Mutating a minibinder against a DUF302 domain-containing protein

The target is a DUF302 domain-containing protein from Sulfolobaceae, possibly just one domain of it: MFNVKECKLGFNECVKTLIERIKSSGAEVFAIIDHSENARKVGLSLEPTIVIYFGNPSVGTLLMLHNRHVAYELPLRFLVWSENNVVKIGYRKPSEVGEEYDIRNKELLDKMDKFVEGLLSNL

The starting design is a minibinder of 65 residues: SQDPKFLKGSLELNILTLELMTKYFENNKGKMSKEAKDGYKDFASKTSKLIPQLKKDLAEAIAAQ

Co-folded model of the target and the binder:
Amino acid sequence: MFNVKECKLGFNECVKTLIERIKSSGAEVFAIIDHSENARKVGLSLEPTIVIYFGNPSVGTLLMLHNRHVAYELPLRFLVWSENNVVKIGYRKPSEVGEEYDIRNKELLDKMDKFVEGLLSNL
Amino acid sequence: SQDPKFLKGSLELNILTLELMTKYFENNKGKMSKEAKDGYKDFASKTSKLIPQLKKDLAEAIAAQ
């Protein structure tokens, strides 16, 4: 299921805070895709919309050793967008993604969920 | 700088992951290619030092909360 949370911050501050928390956890930001900037490049307008790609290569490798197909869903992502002056964060729970790919280690999946949800706390 | 609040969860996840990867490779050695076995030897060498350091970091992050 796709989960959505309102962010109490402005768009740019919300993005900056998420990136800082990811790095402060010791995880990596692998890429940022700015969909509204891409739209602007072709003369179109889209309210601010970005995807932050993040995670830990060791965790990703472990999941892919179990089922290589999960690589299609990795790395972890936060979607951040502004909609009618409300900033929102979207994500899929790692446990739901893992279960779809027959990854059955409950302890691992629970810790992945708690890591992601911790990054969103009080945001 | 790293923040104990966010670091604890990441450290717990990383430690568990490295332990599970070690178990995976040990249980699957007989099915591994030579290249995969060579890669595991490199991983095991690095991991023998990394896991203790991560556990120390975790204890410090817990104490800082």
């Amino acid at each position: 299921m796709f989960n959505v949370k309102e962010c109490k911050l402005g768009f740019n501050e919300c993005v900056k805070t998420l990136i800082e928390r990811i790095k402060s956890s010791g995880a990596e930001v692998f890429a940022i895709i700015d969909h509204s900037e891409n739209a602007r490049k072709v003369g179109l307008s889209l309210e601010p919309t970005i995807v932050i790609y993040f995670g830990n290569p060791s965790v990703g490798t472990l999941l892919m050793l179990h089922n290589r197909h999960v690589a299609y869903e990795l790395p972890l992502r936060f979607l951040v967008w502004s909609e009618n002056n409300v900033v929102k964060i979207g994500y899929r729970k790692p446990s739901e993604v893992g279960e779809e790919y027959d990854i059955r280690n409950k302890e691992l999946l629970d810790k992945m969920d708690k890591f992601v949800e911790g990054l969103l706390s009080n945001l | 700088s790293q923040d104990p609040k966010f670091l604890k969860g990441s450290l717990e996840l990383n430690i568990l992951t490295l332990e599970l990867m070690t178990k995976y490779f040990e249980n699957n050695k007989g099915k591994m290619s030579k290249e995969a076995k060579d890669g595991y030897k490199d991983f095991a060498s690095k991991t023998s030092k990394l896991i203790p350091q991560l556990k120390k970091d975790l204890a410090e992050a817990i104490a800082a909360q």

The site is mostly helical, with hydrophobic target residues such as Val59, Leu62, Leu65, Leu108, Met112 and Phe115 alongside polar ones such as Arg21, Ser24, Ser25, Glu107 and Lys111. The binder meets it with its N-terminal loop and first helix. All structures and changes in binding described here are computed predictions, not experimental observations. Each candidate is made from, and compared with, the parent sequence, meaning the best design so far.

What does Leu13Ser do, given that the binder's Leu13 rests against target residues Val59, Lys111, Met112 and Phe115? It is predicted to diminish binding sharply and is dropped. The candidate cannot be placed reliably on the target. A small polar serine probably leaves this largely hydrophobic patch uncovered.

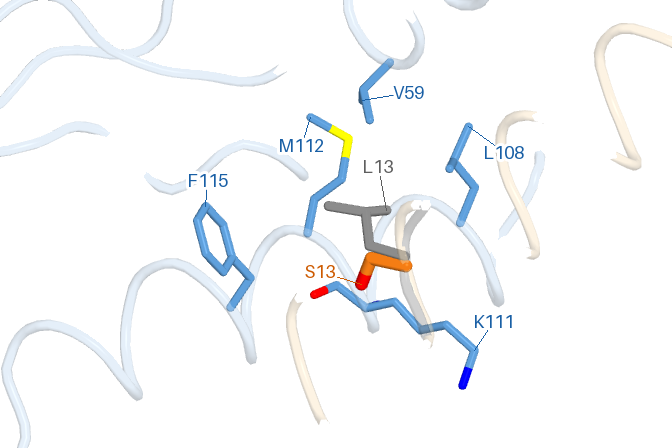
Leu13Ser is laid onto the parent's pose, with the old side chain gray, the new one orange, and target residues Val59, Leu108, Lys111, Met112 and Phe115 blue. Dashes in these pictures mark polar contacts in a single prediction; a bond that most other predictions lack is treated as absent in the text.

How does Leu7His fare, replacing a first-helix leucine that touches the target's Ser25? Predicted binding diminishes greatly, so leucine stays. No dependable bound arrangement emerges. The modest contact with Ser25 hardly explains so large a loss, and the leucine may also support the binder's own fold.

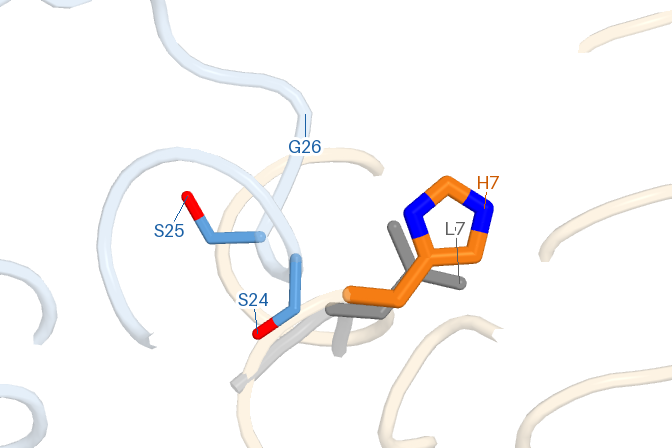
Leu7His is shown beside target residues Ser24, Ser25 and Gly26.

What about Phe6His, where the binder's phenylalanine lies against the target's Arg21 and Ser25? This mutation is predicted to diminish binding severely and is discarded. Histidine still touches Arg21 but trades Ser25 for the target's Gly118 and Leu119. Binder Asn14 gains a hydrogen bond to target Asn56, while binder Asp3 and Phe25 lose their respective contacts with target Ser24 and Leu65. The site seems to prefer the larger, less polar ring.

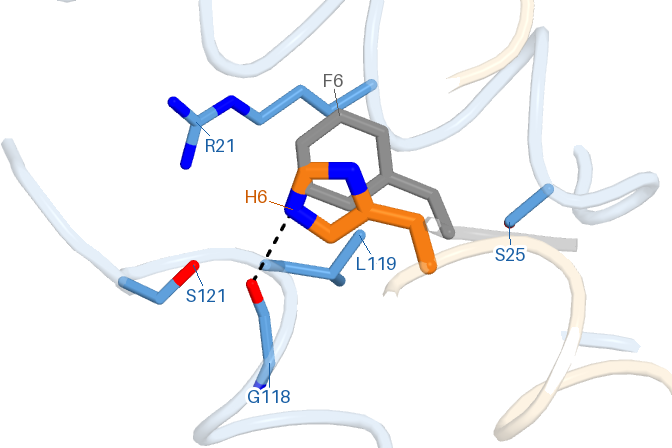
Phe6His appears among target residues Arg21, Ser25, Gly118, Leu119 and Ser121.

What happens with Leu16Arg, at a first-helix position that meets the target's Glu107, Leu108 and Lys111? Binding is predicted to diminish steeply, and the parent sequence stands. The model finds no convincing placement. Arginine could in principle pair with Glu107, but it probably fits Leu108 poorly and brings positive charge near Lys111.

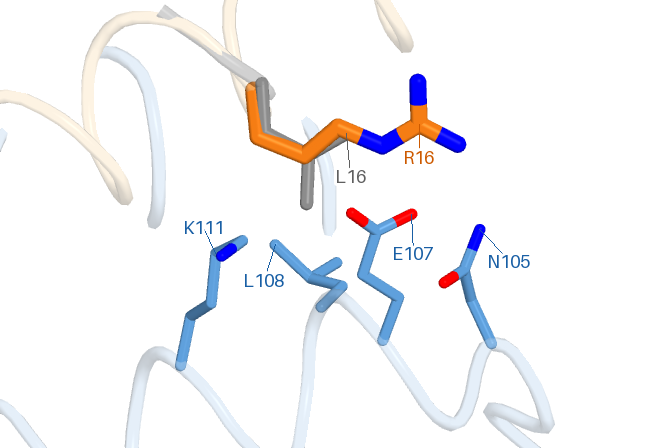
Leu16Arg is laid onto the parent's pose near target residues Asn105, Glu107, Leu108 and Lys111.

How does the binder's loop respond to Asp3Phe, when the backbone of Asp3 hydrogen-bonds to that of the target's Ser24? The mutation is predicted to diminish binding and is not kept. Phenylalanine finds no lasting partner, and the backbone bond disappears. Binder Phe25 also leaves target Leu65, although binder Asn14 gains a hydrogen bond to target Asn56. Aspartate may favor a loop shape that reaches the target.

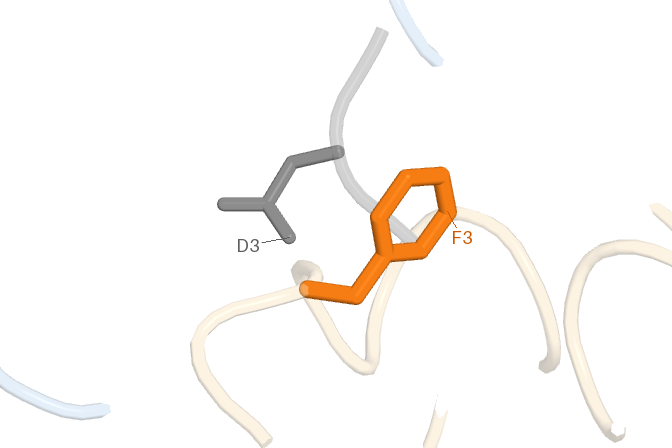
Asp3Phe is shown with the old binder laid onto the new pose and no target residue close enough to draw.

Does Tyr24Lys matter, farther along the first helix where tyrosine touches the target's Leu65? Predicted binding is about unchanged, and tyrosine stays. Lysine reaches the target's Leu62 and Leu65, its hydrocarbon stem perhaps standing in for the ring. Binder Asp3 switches its hydrogen bonding from target Ser24 to Ser121 and Asn122, and binder Ser10 loses its bond to target Ser25. Such gains and losses may cancel.

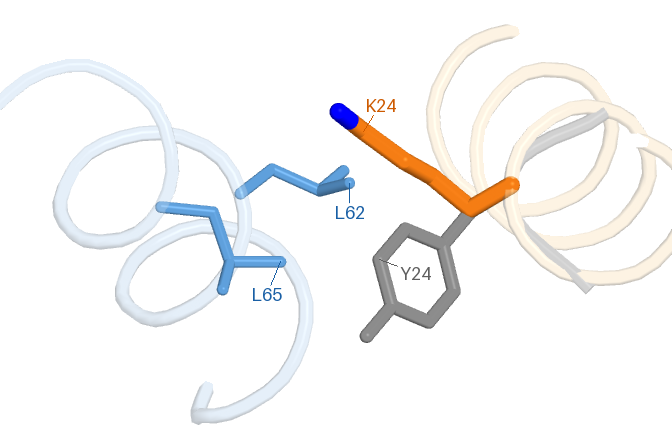
Tyr24Lys is shown by target residues Leu62 and Leu65, with the old binder laid onto the new pose.

What does Leu13Ala do at the binder leucine that covers target Val59, Lys111, Met112 and Phe115? It is predicted to diminish binding greatly and is set aside. No trustworthy complex results. Since alanine is nonpolar and favors helices, the likely problem is too little bulk.

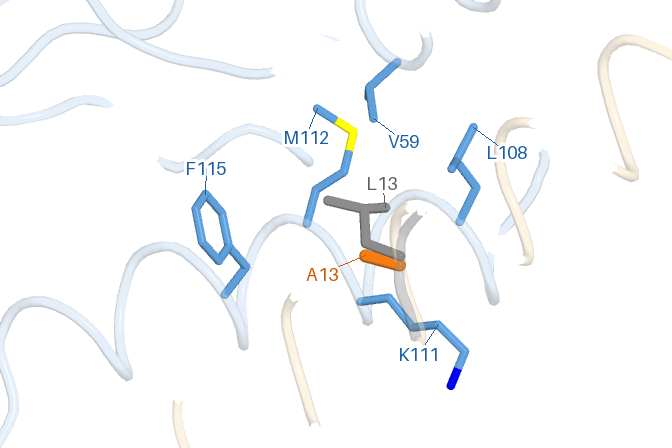
Leu13Ala is laid onto the parent's pose among target residues Val59, Leu108, Lys111, Met112 and Phe115.

And Asn14Gln, which lengthens a first-helix side chain that only grazes the target's Asn56 and Ser58? Predicted binding holds about level, so asparagine remains. Glutamine brushes the target's Ser25 and Asn56, suggesting that the longer amide finds no firmer hold.

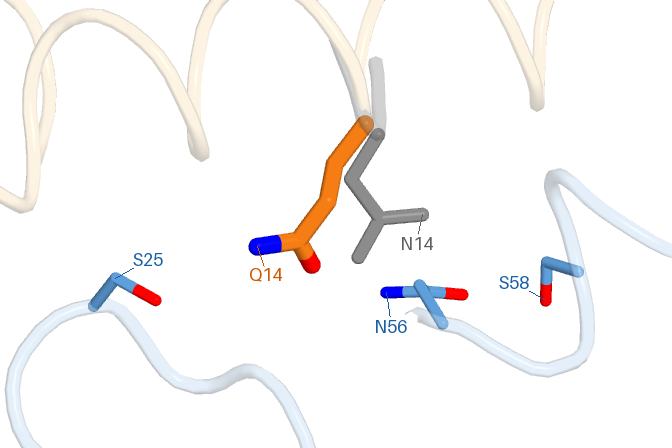
Asn14Gln is drawn with target residues Ser25, Asn56 and Ser58.

What follows from Ser10Pro, when the binder's serine touches target Ser25 and Phe115 and hydrogen-bonds to the Ser25 backbone? Predicted binding diminishes sharply, and the candidate is dropped. Proline touches both residues but makes no such bond, and the backbone bond between binder Asp3 and target Ser24 goes too. Lacking both a hydroxyl and a backbone NH, proline probably costs polar contact and distorts the first helix.

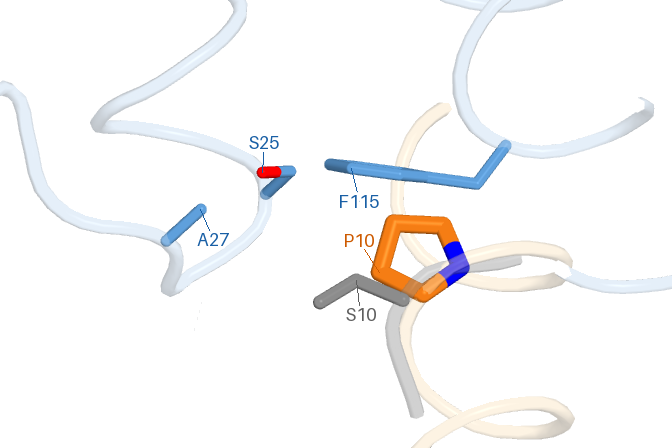
Ser10Pro sits beside target residues Ser25, Ala27 and Phe115.

How does Gln2Phe + Leu13Val fare, changing a loop residue on the target's Ser24 and the helix residue on its Val59, Lys111, Met112 and Phe115? The pair is predicted to boost binding, and this candidate becomes the parent sequence. Phe2 lies against target Ser24 and Gly26, while Val13 keeps the leucine's partners except Phe115. Binder Asn14 gains a hydrogen bond to target Asn56, and binder Phe25 leaves target Leu65. The ring may add useful surface while valine retains enough bulk, but neither mutation can be credited alone.

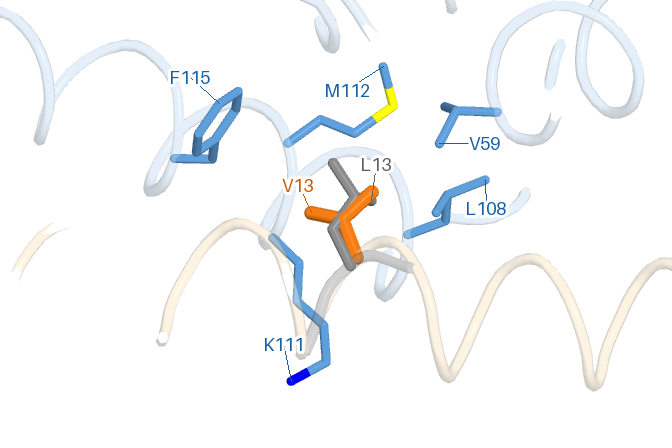
Leu13Val is shown among target residues Val59, Leu108, Lys111, Met112 and Phe115.

What comes of Glu12Asp, which shortens a first-helix side chain in faint contact with the target's Lys111? It is predicted to boost binding and is carried forward. Aspartate settles against Lys111, and the binder shifts on the target. In its loop, Ser1 now hydrogen-bonds to target Arg21, and Asp3 to target Ser121 and Asn122, while Phe2 and Asp3 give up their earlier contacts. The shorter side chain may hold its negative charge better against the lysine, though the rearranged loop could also contribute.

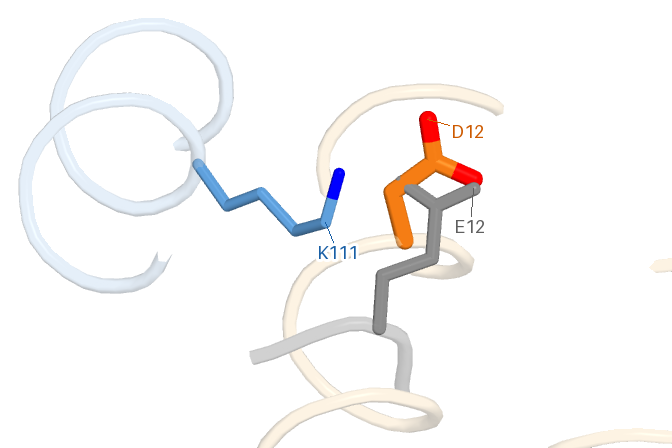
Glu12Asp is drawn next to the target's Lys111.

What about Gly9Val + Leu16Ser, where the binder's glycine skims target Lys114 and Phe115 and its leucine meets target Glu107, Leu108 and Lys111? Together they are predicted to diminish binding severely, and neither is kept. The bound position becomes uncertain. Serine may forfeit hydrophobic contact, or valine may crowd the interface, and this candidate cannot separate the two.

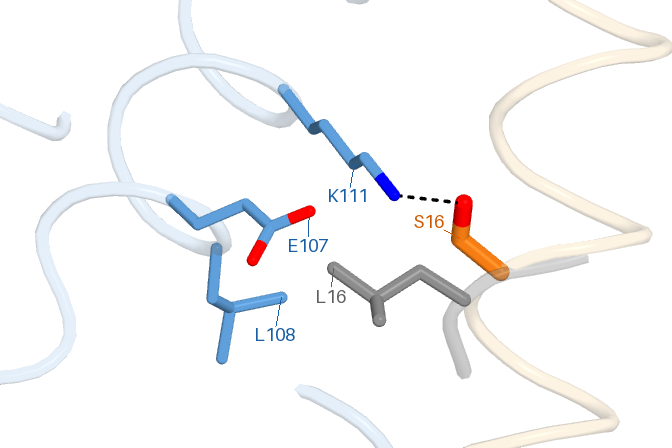
Leu16Ser appears with target residues Glu107, Leu108 and Lys111.

How does Gly9Ser behave at that same glycine, on the fringe of the target's Lys114 and Phe115? It leaves predicted binding much as it was, and glycine stays. Serine rests on Lys114 and hydrogen-bonds to its backbone. A small side chain seems to fit, but the bond may only repay the cost of displacing water.

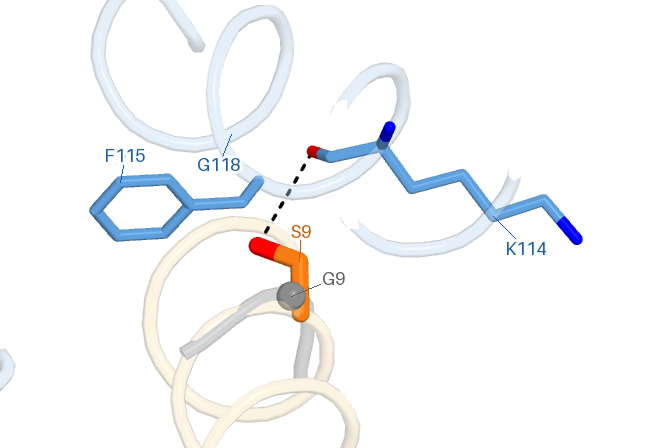
Gly9Ser is shown near target residues Lys114, Phe115 and Gly118.

What is the effect of Asp12Ser, replacing the binder aspartate that lies against the target's Lys111? Binding is predicted to diminish greatly, so aspartate is retained. No reliable placement is found. Both acidic residues support a modelled complex here and serine does not, which suggests that negative charge near Lys111 matters.

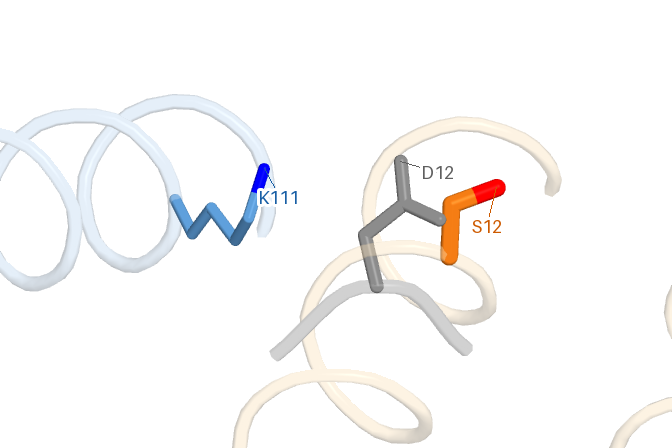
Asp12Ser is laid onto the parent's pose beside the target's Lys111.

What does Ser1Ala + Phe43Ile do, when binder Ser1 hydrogen-bonds to target Arg21 and Phe43, in the binder's second helix, leans on target Ser58? Predicted binding is essentially unaltered, and the parent sequence stands. Alanine makes no persistent contact, and isoleucine only just reaches Ser58. Both original contacts appear dispensable, though they are tested only together.

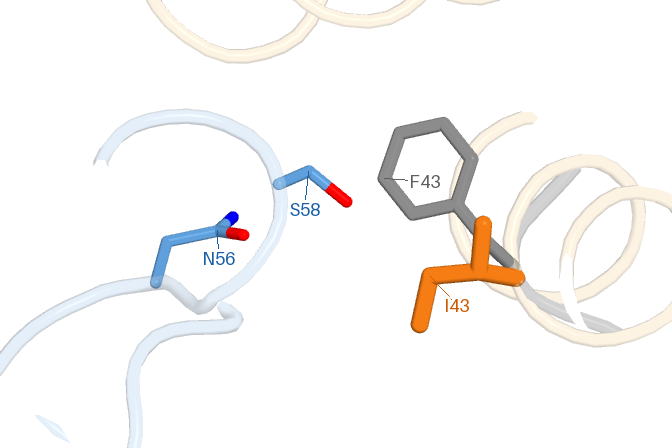
Phe43Ile is drawn with target residues Asn56 and Ser58.

What happens with Val13Leu, now that the binder's valine touches the target's Lys111 and Phe115? Restoring leucine is predicted to boost binding, giving a new parent sequence. Leucine keeps both contacts and adds the target's Met112, probably filling the patch more fully. This hints that the earlier paired gain came despite the valine, although the binder has shifted since.

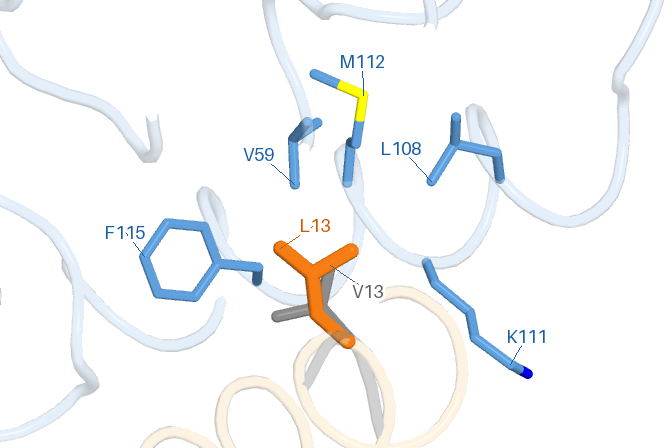
Val13Leu is shown among target residues Val59, Leu108, Lys111, Met112 and Phe115.

How does Ser45Asp fare, at a second-helix position with no regular contact with the target? Predicted binding stays about the same, and serine remains. Aspartate finds no partner either, so its charge is presumably too remote to matter.

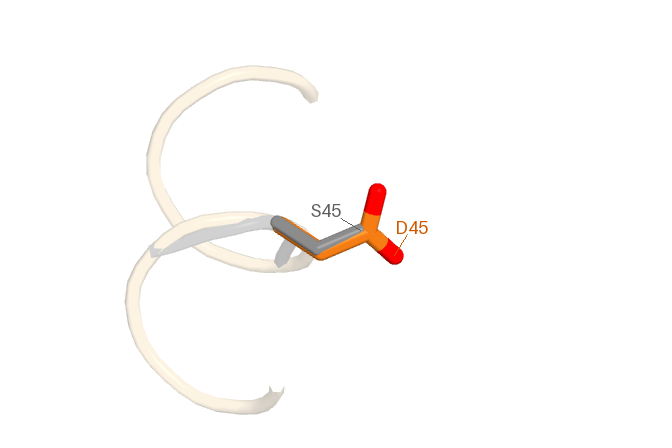
Ser45Asp is shown with no target residue near enough to draw.

And Leu16Ile, reshaping the binder side chain that meets target Glu107, Leu108 and Lys111? No appreciable change in binding is predicted, so leucine stays. Isoleucine touches the same residues, suggesting that hydrophobic character and size count for more here than branching.

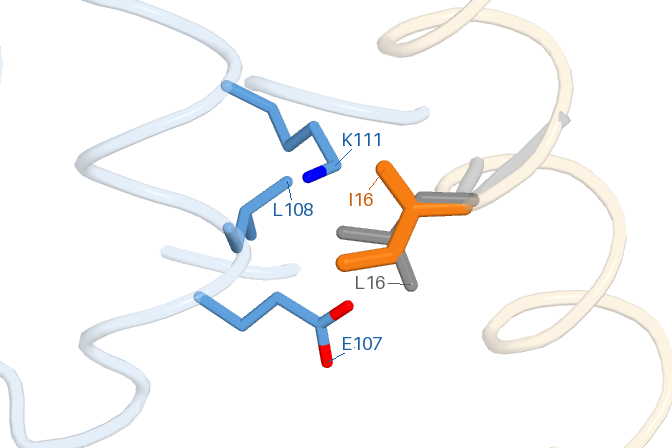
Leu16Ile appears beside target residues Glu107, Leu108 and Lys111.

The best design overall carries Gln2Phe + Glu12Asp, with position 13 back at leucine, and is predicted to bind far better than the starting design: SFDPKFLKGSLDLNILTLELMTKYFENNKGKMSKEAKDGYKDFASKTSKLIPQLKKDLAEAIAAQ

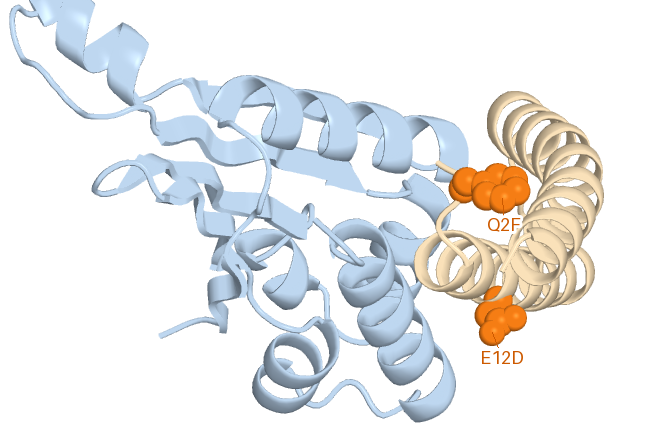
The whole final complex shows the target in pale blue and the binder in pale orange, with the side chains changed by Gln2Phe + Glu12Asp as orange spheres.

What, then, does this target want from a binder? The final interface is modelled with confidence and rests mainly on the binder's first helix. The predictions favor leucine at position 13 against target Lys111, Met112 and Phe115, leucine or isoleucine at 16 against target Glu107, Leu108 and Lys111, and phenylalanine at 6 against target Arg21, Ser25, Gly118 and Leu119. They also favor an acidic residue at 12, preferably aspartate, beside target Lys111.

In the binder's loop, they favor Asp3, which hydrogen-bonds to target Ser121 and Asn122. Binder Phe2 is retained, but it is never tested alone and ends without a steady contact. Binder Leu7 and Ser10 are preferred to the replacements tried. Binder Thr17, Leu20 and Met21 cover the target surface around Val59 and Leu62 but remain untested, while positions 1, 9, 14, 24, 43 and 45 each accept a substitution with little predicted effect.

On the binder, the predictions argue against very small residues at 13, arginine at 16, histidine at 6 or 7, proline at 10, serine at 12 and phenylalanine at 3. They favor an unbroken helix with well-sized hydrophobic side chains and a negative charge next to the target's Lys111.